# An antibody Fv against a Leptospira CENP-V/GFA domain-containing protein

A glutamate on a short loop of the target reached between the two chains of the starting antibody, touching heavy and light alike. The target was a CENP-V/GFA domain-containing protein from Leptospira, or possibly one domain of it. Elsewhere the site offered hydrophobic side chains on strands and a loop rich in aspartate and arginine.

Target sequence: MSLKKYLGSCRCKKVRFEVWIDLTQGTFKCNCTSCIKARFWGASALPENFKYLEGEKEITVYSTRIDGMFCKHCGVGIGGGGDIPEAGGKFIAINLGALDNLDPKEWASAPVSYLDGLHDRWDREPEFISHL

Starting Fv: VH: EVQLQQSGPELVQPGASVKISCKTSGYTFAFMIVHWVKQSHGKSLEWIGGIQFHLGRGSYKQSFKDKATLTVDKSSSTAYMELNSLTSEDSAVYYCATSRPGYWGQGTLVTVSA VL: DILLTQSPAILSVSPGERVSFSCRASQSVSNRLHWFQQRINGSPRLLIEYPSDLISGIPSRFSGSGSGTDFTLTINSVESEDIADYYCQQYNYNPYTFGSGTKLEIK

Here is the predicted structure of the unmutated complex.
Amino acid sequence: MSLKKYLGSCRCKKVRFEVWIDLTQGTFKCNCTSCIKARFWGASALPENFKYLEGEKEITVYSTRIDGMFCKHCGVGIGGGGDIPEAGGKFIAINLGALDNLDPKEWASAPVSYLDGLHDRWDREPEFISHL
Amino acid sequence: EVQLQQSGPELVQPGASVKISCKTSGYTFAFMIVHWVKQSHGKSLEWIGGIQFHLGRGSYKQSFKDKATLTVDKSSSTAYMELNSLTSEDSAVYYCATSRPGYWGQGTLVTVSA
Amino acid sequence: DILLTQSPAILSVSPGERVSFSCRASQSVSNRLHWFQQRINGSPRLLIEYPSDLISGIPSRFSGSGSGTDFTLTINSVESEDIADYYCQQYNYNPYTFGSGTKLEIK
Repeated sequence: MSLKKYLGSCRCKKVRFEVWIDLTQGTFKCNCTSCIKARFWGASALPENFKYLEGEKEITVYSTRIDGMFCKHCGVGIGGGGDIPEAGGKFIAINLGALDNLDPKEWASAPVSYLDGLHDRWDREPEFISHL
Repeated sequence: EVQLQQSGPELVQPGASVKISCKTSGYTFAFMIVHWVKQSHGKSLEWIGGIQFHLGRGSYKQSFKDKATLTVDKSSSTAYMELNSLTSEDSAVYYCATSRPGYWGQGTLVTVSA
Repeated sequence: DILLTQSPAILSVSPGERVSFSCRASQSVSNRLHWFQQRINGSPRLLIEYPSDLISGIPSRFSGSGSGTDFTLTINSVESEDIADYYCQQYNYNPYTFGSGTKLEIK
């Protein structure tokens, strides 16, 4: 399978973007505080595969371990920028819910990884996953 | 439990290259980080670098940037490390391991003969 | 790079004795420290993460403590199968670094 282009936006449509991802290579849900509070279901992209089409200046960034990107008008998070210096450097985690043309069949069939980011454990599933 | 299975021992000549494989199984996913570690005879463990499957890019300890190349094959859940321009100082056991490291492969002995 | 100093280099004890392994970091690594066991001809085996969190399947005679710069691994009653090298490893700073190890011997 190869990268596919998706178009995305915030709820109010003031922020628009494109991203190239291959959902067949995996999606994730994480138990860390940021992901739990955002109810985040995401996929990762290299930064060069992400591009704002409109409204980049309407994004508010809230930085923790990830630079969360939220529309300042409607509050929808489109994703977040991260950096793993020990393993390839910068990446963008995309909120799959922000994609406009994601086919439900395509999304439902994509593999899901459950990540234990609360404990910084990336080689095992969290003890509890059904709430994620 | 993640399990890591490495390729077998290598006996090589100086100046050659070697490519070590590390196949993951048991519990694998695209977002796992694979680290590589060197252990020379009589010496402690030394981190070489790490790679995340979904990024396909490696990061390296400075001393290994010109020595090692990390890659992944997502379809086979296999990580690779290539060591180039081998010298006797590269003779060691090389391990792959999961995040930070956590779970370890069995090791691959590389012997660089004169 | 963070230097991890393990002492002593060799521990020689009788079966059933309590032993402790010391690991001291050159600067705080917070709670980002692992302990590993490596038996002869074996690969490293993770024993403890987050200084005190025992990994599933590791015998309860192993325990860990500490934070910041000073960490301790303890075996409360040494068994012959515990003959191995023991390493600490920090993962708070890039590059990740390992201690020089402590060898456990049985008298």

All structures and binding outcomes here were estimated by computation, and none was measured. Binder residues carry H: or L: for the heavy or light chain, numbered sequentially rather than by an antibody scheme; target residues have no prefix. Each mutant was made from, and compared with, the best design so far, the incumbent.

That glutamate, E86, lay against H:W47 and L:Y96 and formed a backbone hydrogen bond with H:G50. At the charged loop, D120 paired with H:R100 and L:R32, while R121 paired with L:E49 and L:D53.

## The E86 loop and its surroundings

The predicted affinity of the H:S59->Q mutant, set against the starting design, came out behind. This CDR-H2 serine had hydrogen-bonded to the backbone of P85 and G88 while resting against E86 and A87. Glutamine only packed against G88, and the pose shifted. H:W47 and H:G50 let go of E86, although L:R32 gained a salt bridge to it. The longer side chain probably could not make the serine's bonds at such close range.

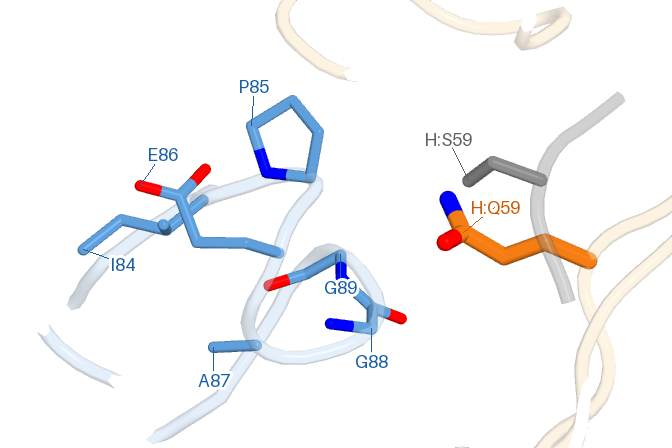
H:S59->Q beside target residues I84 to G89, with the old side chain in gray, the new one in orange and the target's residues in blue. These views use one predicted model apiece and draw its polar contacts as dashes; the text counts only contacts that most of the models share.

Together, H:I33->T, H:R100->Y and L:Y50->I greatly decreased the binder's predicted affinity. The CDR-H1 isoleucine had contacted A87, the CDR-H3 arginine had held D120 by a salt bridge and a bond to its backbone, and the CDR-L2 tyrosine had lain against H119 and bonded to its backbone. The mutant could not be placed reliably on the target, so there were no new contacts to read, and no single edit could be blamed.

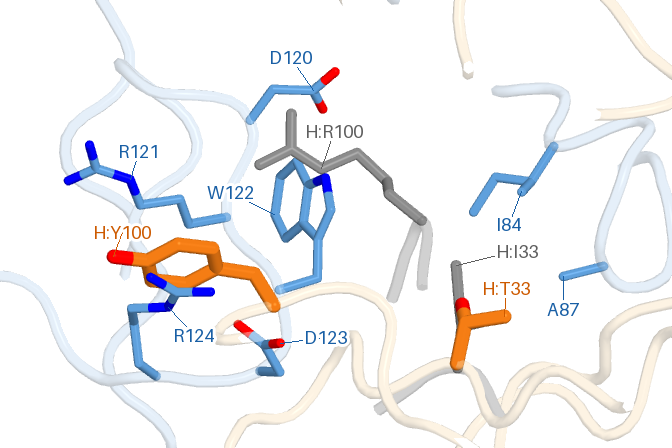
H:R100->Y and H:I33->T, laid onto the earlier design's pose, with I84, A87 and D120 to R124.

Versus the incumbent, a mutant combining H:Y27->G, H:H54->L and H:S59->L was predicted to bind far worse. Glycine gave up the CDR-H1 tyrosine's contact with R124, while H:L54 in CDR-H2 found Q25, where histidine had lacked a steady partner. H:L59, with no hydroxyl to offer, merely grazed P85 and G88. Again the pose moved and E86 lost H:W47 and H:G50. The resemblance to the glutamine mutant made position 59 a suspect, though the other edits may have contributed.

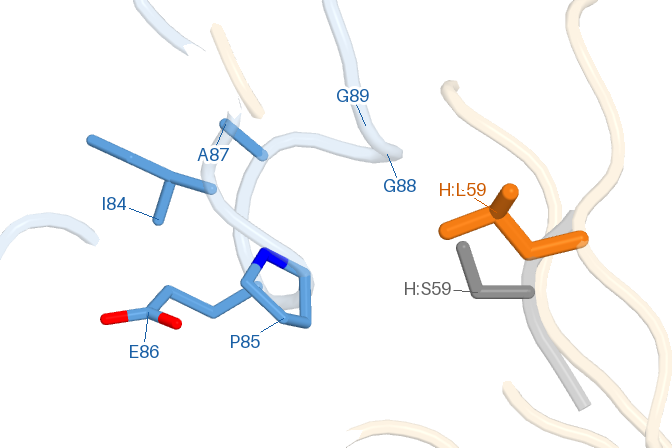
H:S59->L beside the target loop from I84 to G89.

Taken on its own, H:I33->Y appeared to disfavor binding strongly in the prediction. Isoleucine had sat against A87; with tyrosine, no trustworthy arrangement of the complex emerged. An aromatic ring may have been too bulky so near the loop, but there were no contacts to confirm that. The starting design remained the incumbent.

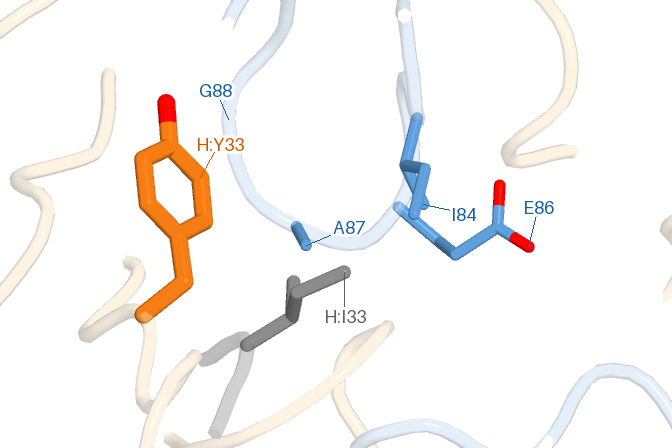
H:I33->Y with I84, E86, A87 and G88.

The H:Q52->L mutant was predicted to bind the target better. Glutamine at this CDR-H2 position had only brushed I84 and A87, whereas leucine settled against both. A nonpolar side chain presumably suited this small hydrophobic patch better than an amide. Nearby, H:H54 gained a hydrogen bond to Q25 and H:R57 a backbone bond to G88, while H:Y103 lost contact with D123. This mutant became the incumbent.

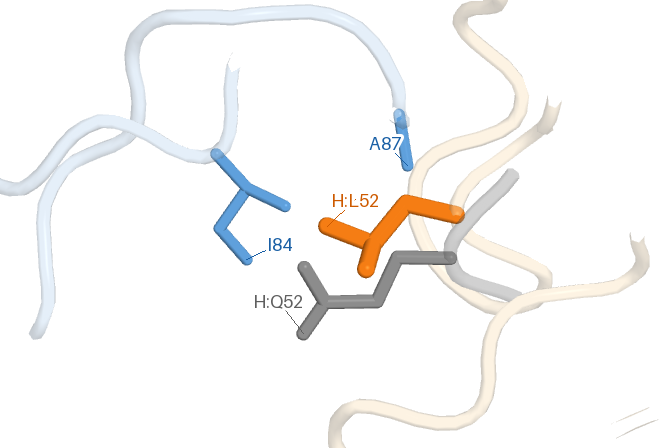
H:Q52->L with I84 and A87.

## Across the heavy-chain CDRs

Adding H:Y27->F to the binder was expected to leave binding about the same. In the incumbent, the tyrosine only skimmed V112 and S113, and phenylalanine did likewise, which suggested that the hydroxyl contributed little. H:F29 picked up L115 and H:R100 picked up D120, but H:H54 lost its bond to Q25. The edit was not kept.

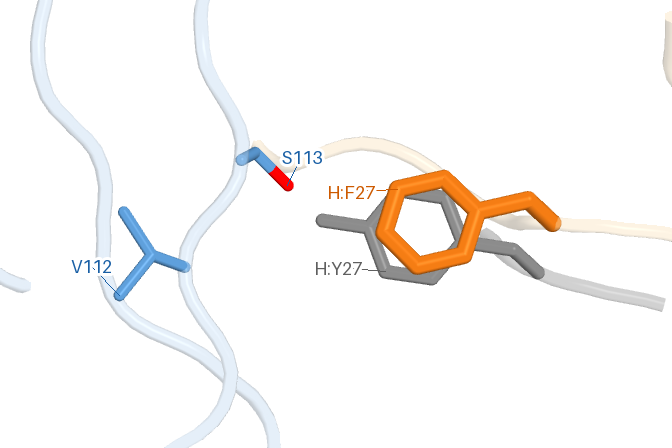
H:Y27->F with V112 and S113.

The computed affinity of the H:L52->V mutant came out far behind the incumbent's. Leucine had covered I84 and A87, and the valine mutant yielded no dependable pose. Valine is also hydrophobic, but it is shorter and branches closer to the backbone, so it may have failed to reach the patch or altered the shape of CDR-H2.

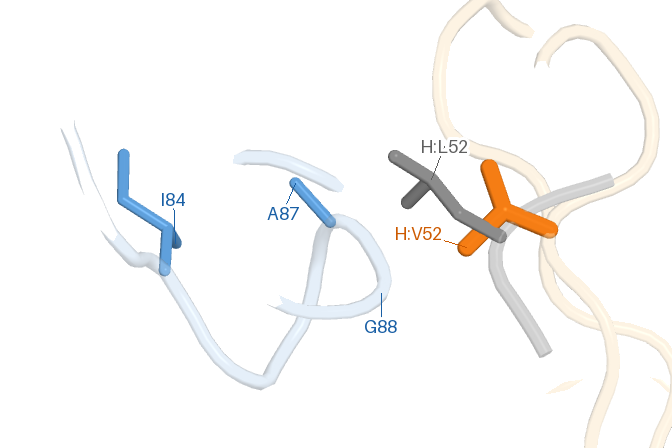
H:L52->V with I84, A87 and G88.

At the same position, H:L52->M decreased the binder's predicted affinity. Methionine still lay against I84 and A87, but the backbone bonds from H:G50 to E86 and from H:R57 to G88 disappeared, as did the bond from H:S59 to G88. Taken with glutamine and valine, this suggested that the position needed shape as well as hydrophobicity: leucine seemed to fill the space while keeping its neighbors in register. It stayed.

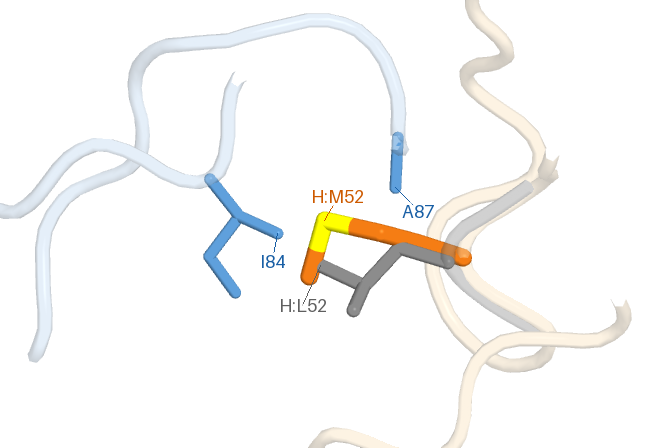
H:L52->M with I84 and A87.

Versus the incumbent, H:S99->N was predicted to bind about equally well. The CDR-H3 serine had hydrogen-bonded to D123, and asparagine packed against that residue instead. New hydrogen bonds ran from L:Y50 to D123, from H:R100 to the D123 backbone and from L:R32 to the D120 backbone. In exchange, L:R32 lost its salt bridge to D120, L:E49 its salt bridge to R121, and H:H54 its bond to Q25. Gains and losses apparently cancelled, and serine was retained.

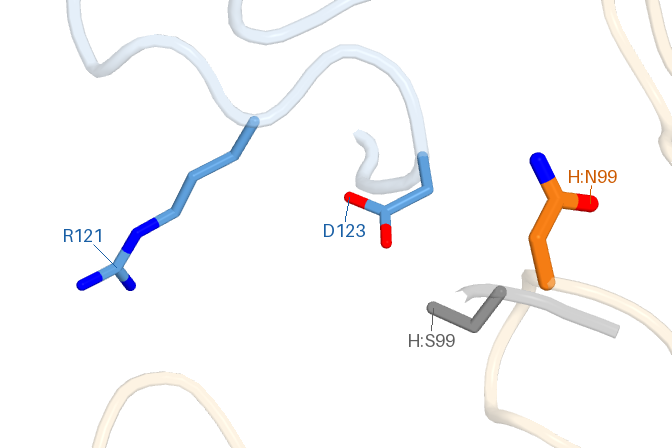
H:S99->N with R121 and D123.

By itself, H:L55->F appeared to weigh heavily against binding in the model. The CDR-H2 leucine had rested on S44, A45 and L46; phenylalanine kept these and added F91. However, H:G50 lost its backbone bond to E86, H:H54 its bond to Q25, and H:R57 its salt bridge to E48. The larger ring probably made room for itself by displacing the rest of CDR-H2, and the edit was dropped.

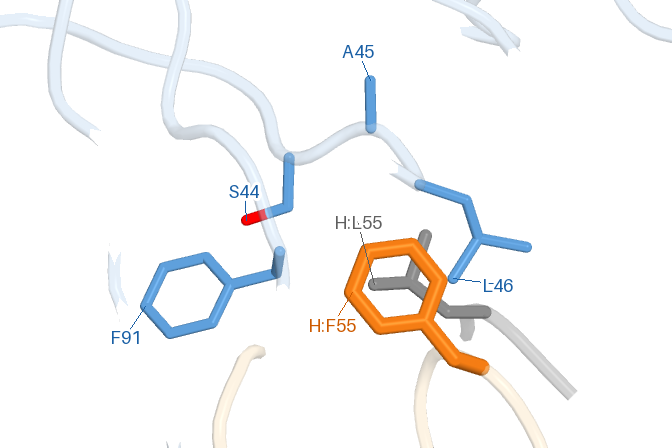
H:L55->F with S44, A45, L46 and F91.

## The charged loop and the light chain

The H:R100->Y mutant bound the target better, by prediction, and became the incumbent. Although the arginine had paired with D120 in the starting design, by this stage it made only glancing contact with D120, R121 and D123. Tyrosine packed against D123 and hydrogen-bonded to the backbone of W122, while H:F31 lost S44 and H:R57 its backbone bond to G88. A rigid ring with a polar tip plausibly fitted better than a loosely engaged charge. The same edit had appeared alongside H:I33->T and L:Y50->I, so suspicion for that loss now fell on those partners, though the background differed at position 52.

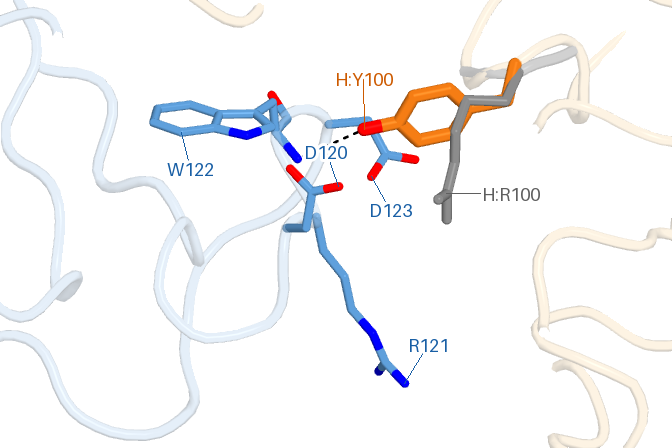
H:R100->Y with D120, R121, W122 and D123.

Adding H:G58->S, L:D53->E and L:Y96->W together was expected to make binding tighter, and all three were carried forward. Serine in CDR-H2, like the glycine before it, hardly met A87 and G88. Glutamate in CDR-L2 preserved the salt bridge to R121 with a longer reach. Tryptophan in CDR-L3 gave up the tyrosine's hydrogen bond to E86 but still lay against it, and H:H35 joined in there. Closer enclosure of E86 was one possible explanation, but no mutant separated the edits.

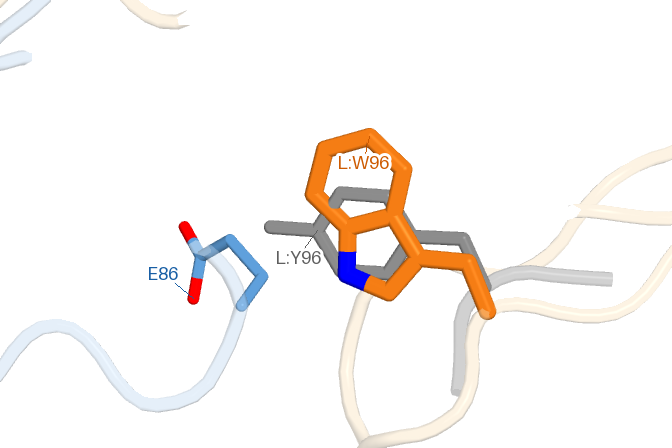
L:Y96->W with E86.

## The polar contacts of CDR-H2

Set against the incumbent, the modelled affinity of H:S59->E came out far behind. Glutamate lay along P85, E86 and A87 without the serine's bonds to the P85 and G88 backbone, and H:F31 lost I84. A carboxylate cannot donate such bonds, and its charge may have been unwelcome beside E86. As with glutamine and leucine, the likely problem was a larger group in a space suited to a small hydroxyl. Serine stayed.

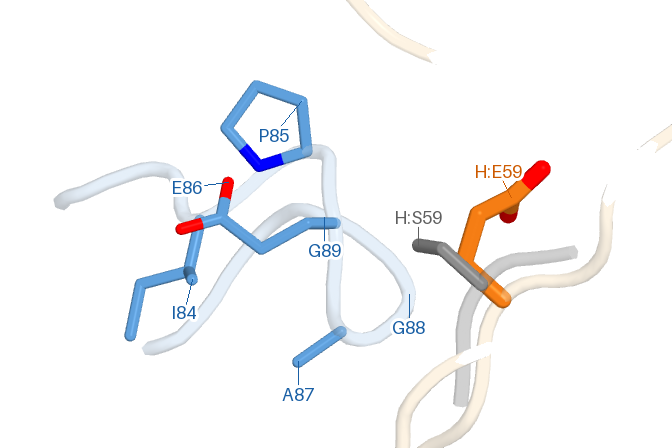
H:S59->E beside target residues I84 to G89.

Within the binder, H:R57->M sharply decreased predicted affinity. Arginine had lain against L46 and G88, formed a salt bridge with E48 and bonded to the G88 backbone. Methionine ended up against I21 and D22 in a shifted pose, in which H:F29 lost S113 and L115 and H:A30 lost its bond to S113. Methionine offers a long flexible chain without the charged head, so that head probably helped orient the whole Fv. The edit was not kept.

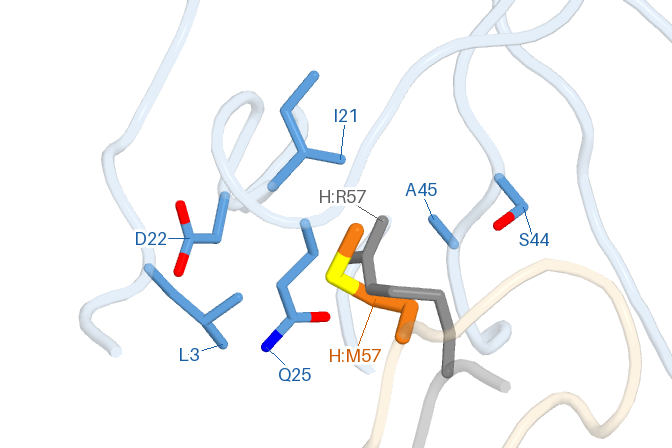
H:R57->M, with the old binder laid onto the new pose, among L3, I21, D22, Q25, S44 and A45.

## The whole interface

The best design carried H:Q52->L, H:G58->S, H:R100->Y, L:D53->E and L:Y96->W. It was predicted to bind far better than the start, with a confidently modelled interface.

Final Fv: VH: EVQLQQSGPELVQPGASVKISCKTSGYTFAFMIVHWVKQSHGKSLEWIGGILFHLGRSSYKQSFKDKATLTVDKSSSTAYMELNSLTSEDSAVYYCATSYPGYWGQGTLVTVSA VL: DILLTQSPAILSVSPGERVSFSCRASQSVSNRLHWFQQRINGSPRLLIEYPSELISGIPSRFSGSGSGTDFTLTINSVESEDIADYYCQQYNYNPWTFGSGTKLEIK

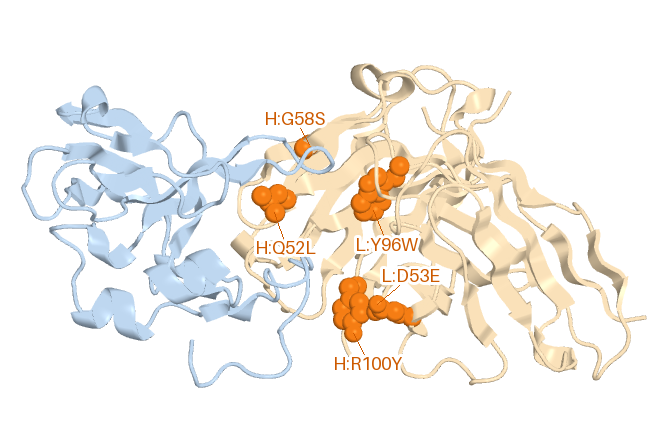
The final complex, with the target in pale blue, the binder in pale orange and the side chains that differ from the start as orange spheres.

The predictions favored a close fit around the E86 loop: a small hydrogen-bond donor at H:S59, leucine at H:L52 against I84, and a compact aliphatic residue at H:I33, with H:H35, H:W47 and L:W96 surrounding the glutamate. Beside it, they favored leucine at H:L55 and a positive charge at H:R57 facing E48. H:F29 and H:F31 covered the hydrophobic strands, though neither was edited. At the charged loop, the preferred design placed an aromatic ring, H:Y100, against D123 and R124, and kept complementary charges at L:R32, L:E49 and L:E53.

On the heavy chain, the predictions disfavored larger side chains at 59, aromatic rings at 33 and 55, valine or methionine in place of leucine at 52, and loss of the arginine at 57. Extra packing did not appear to pay when it cost CDR-H2 its polar contacts with the target.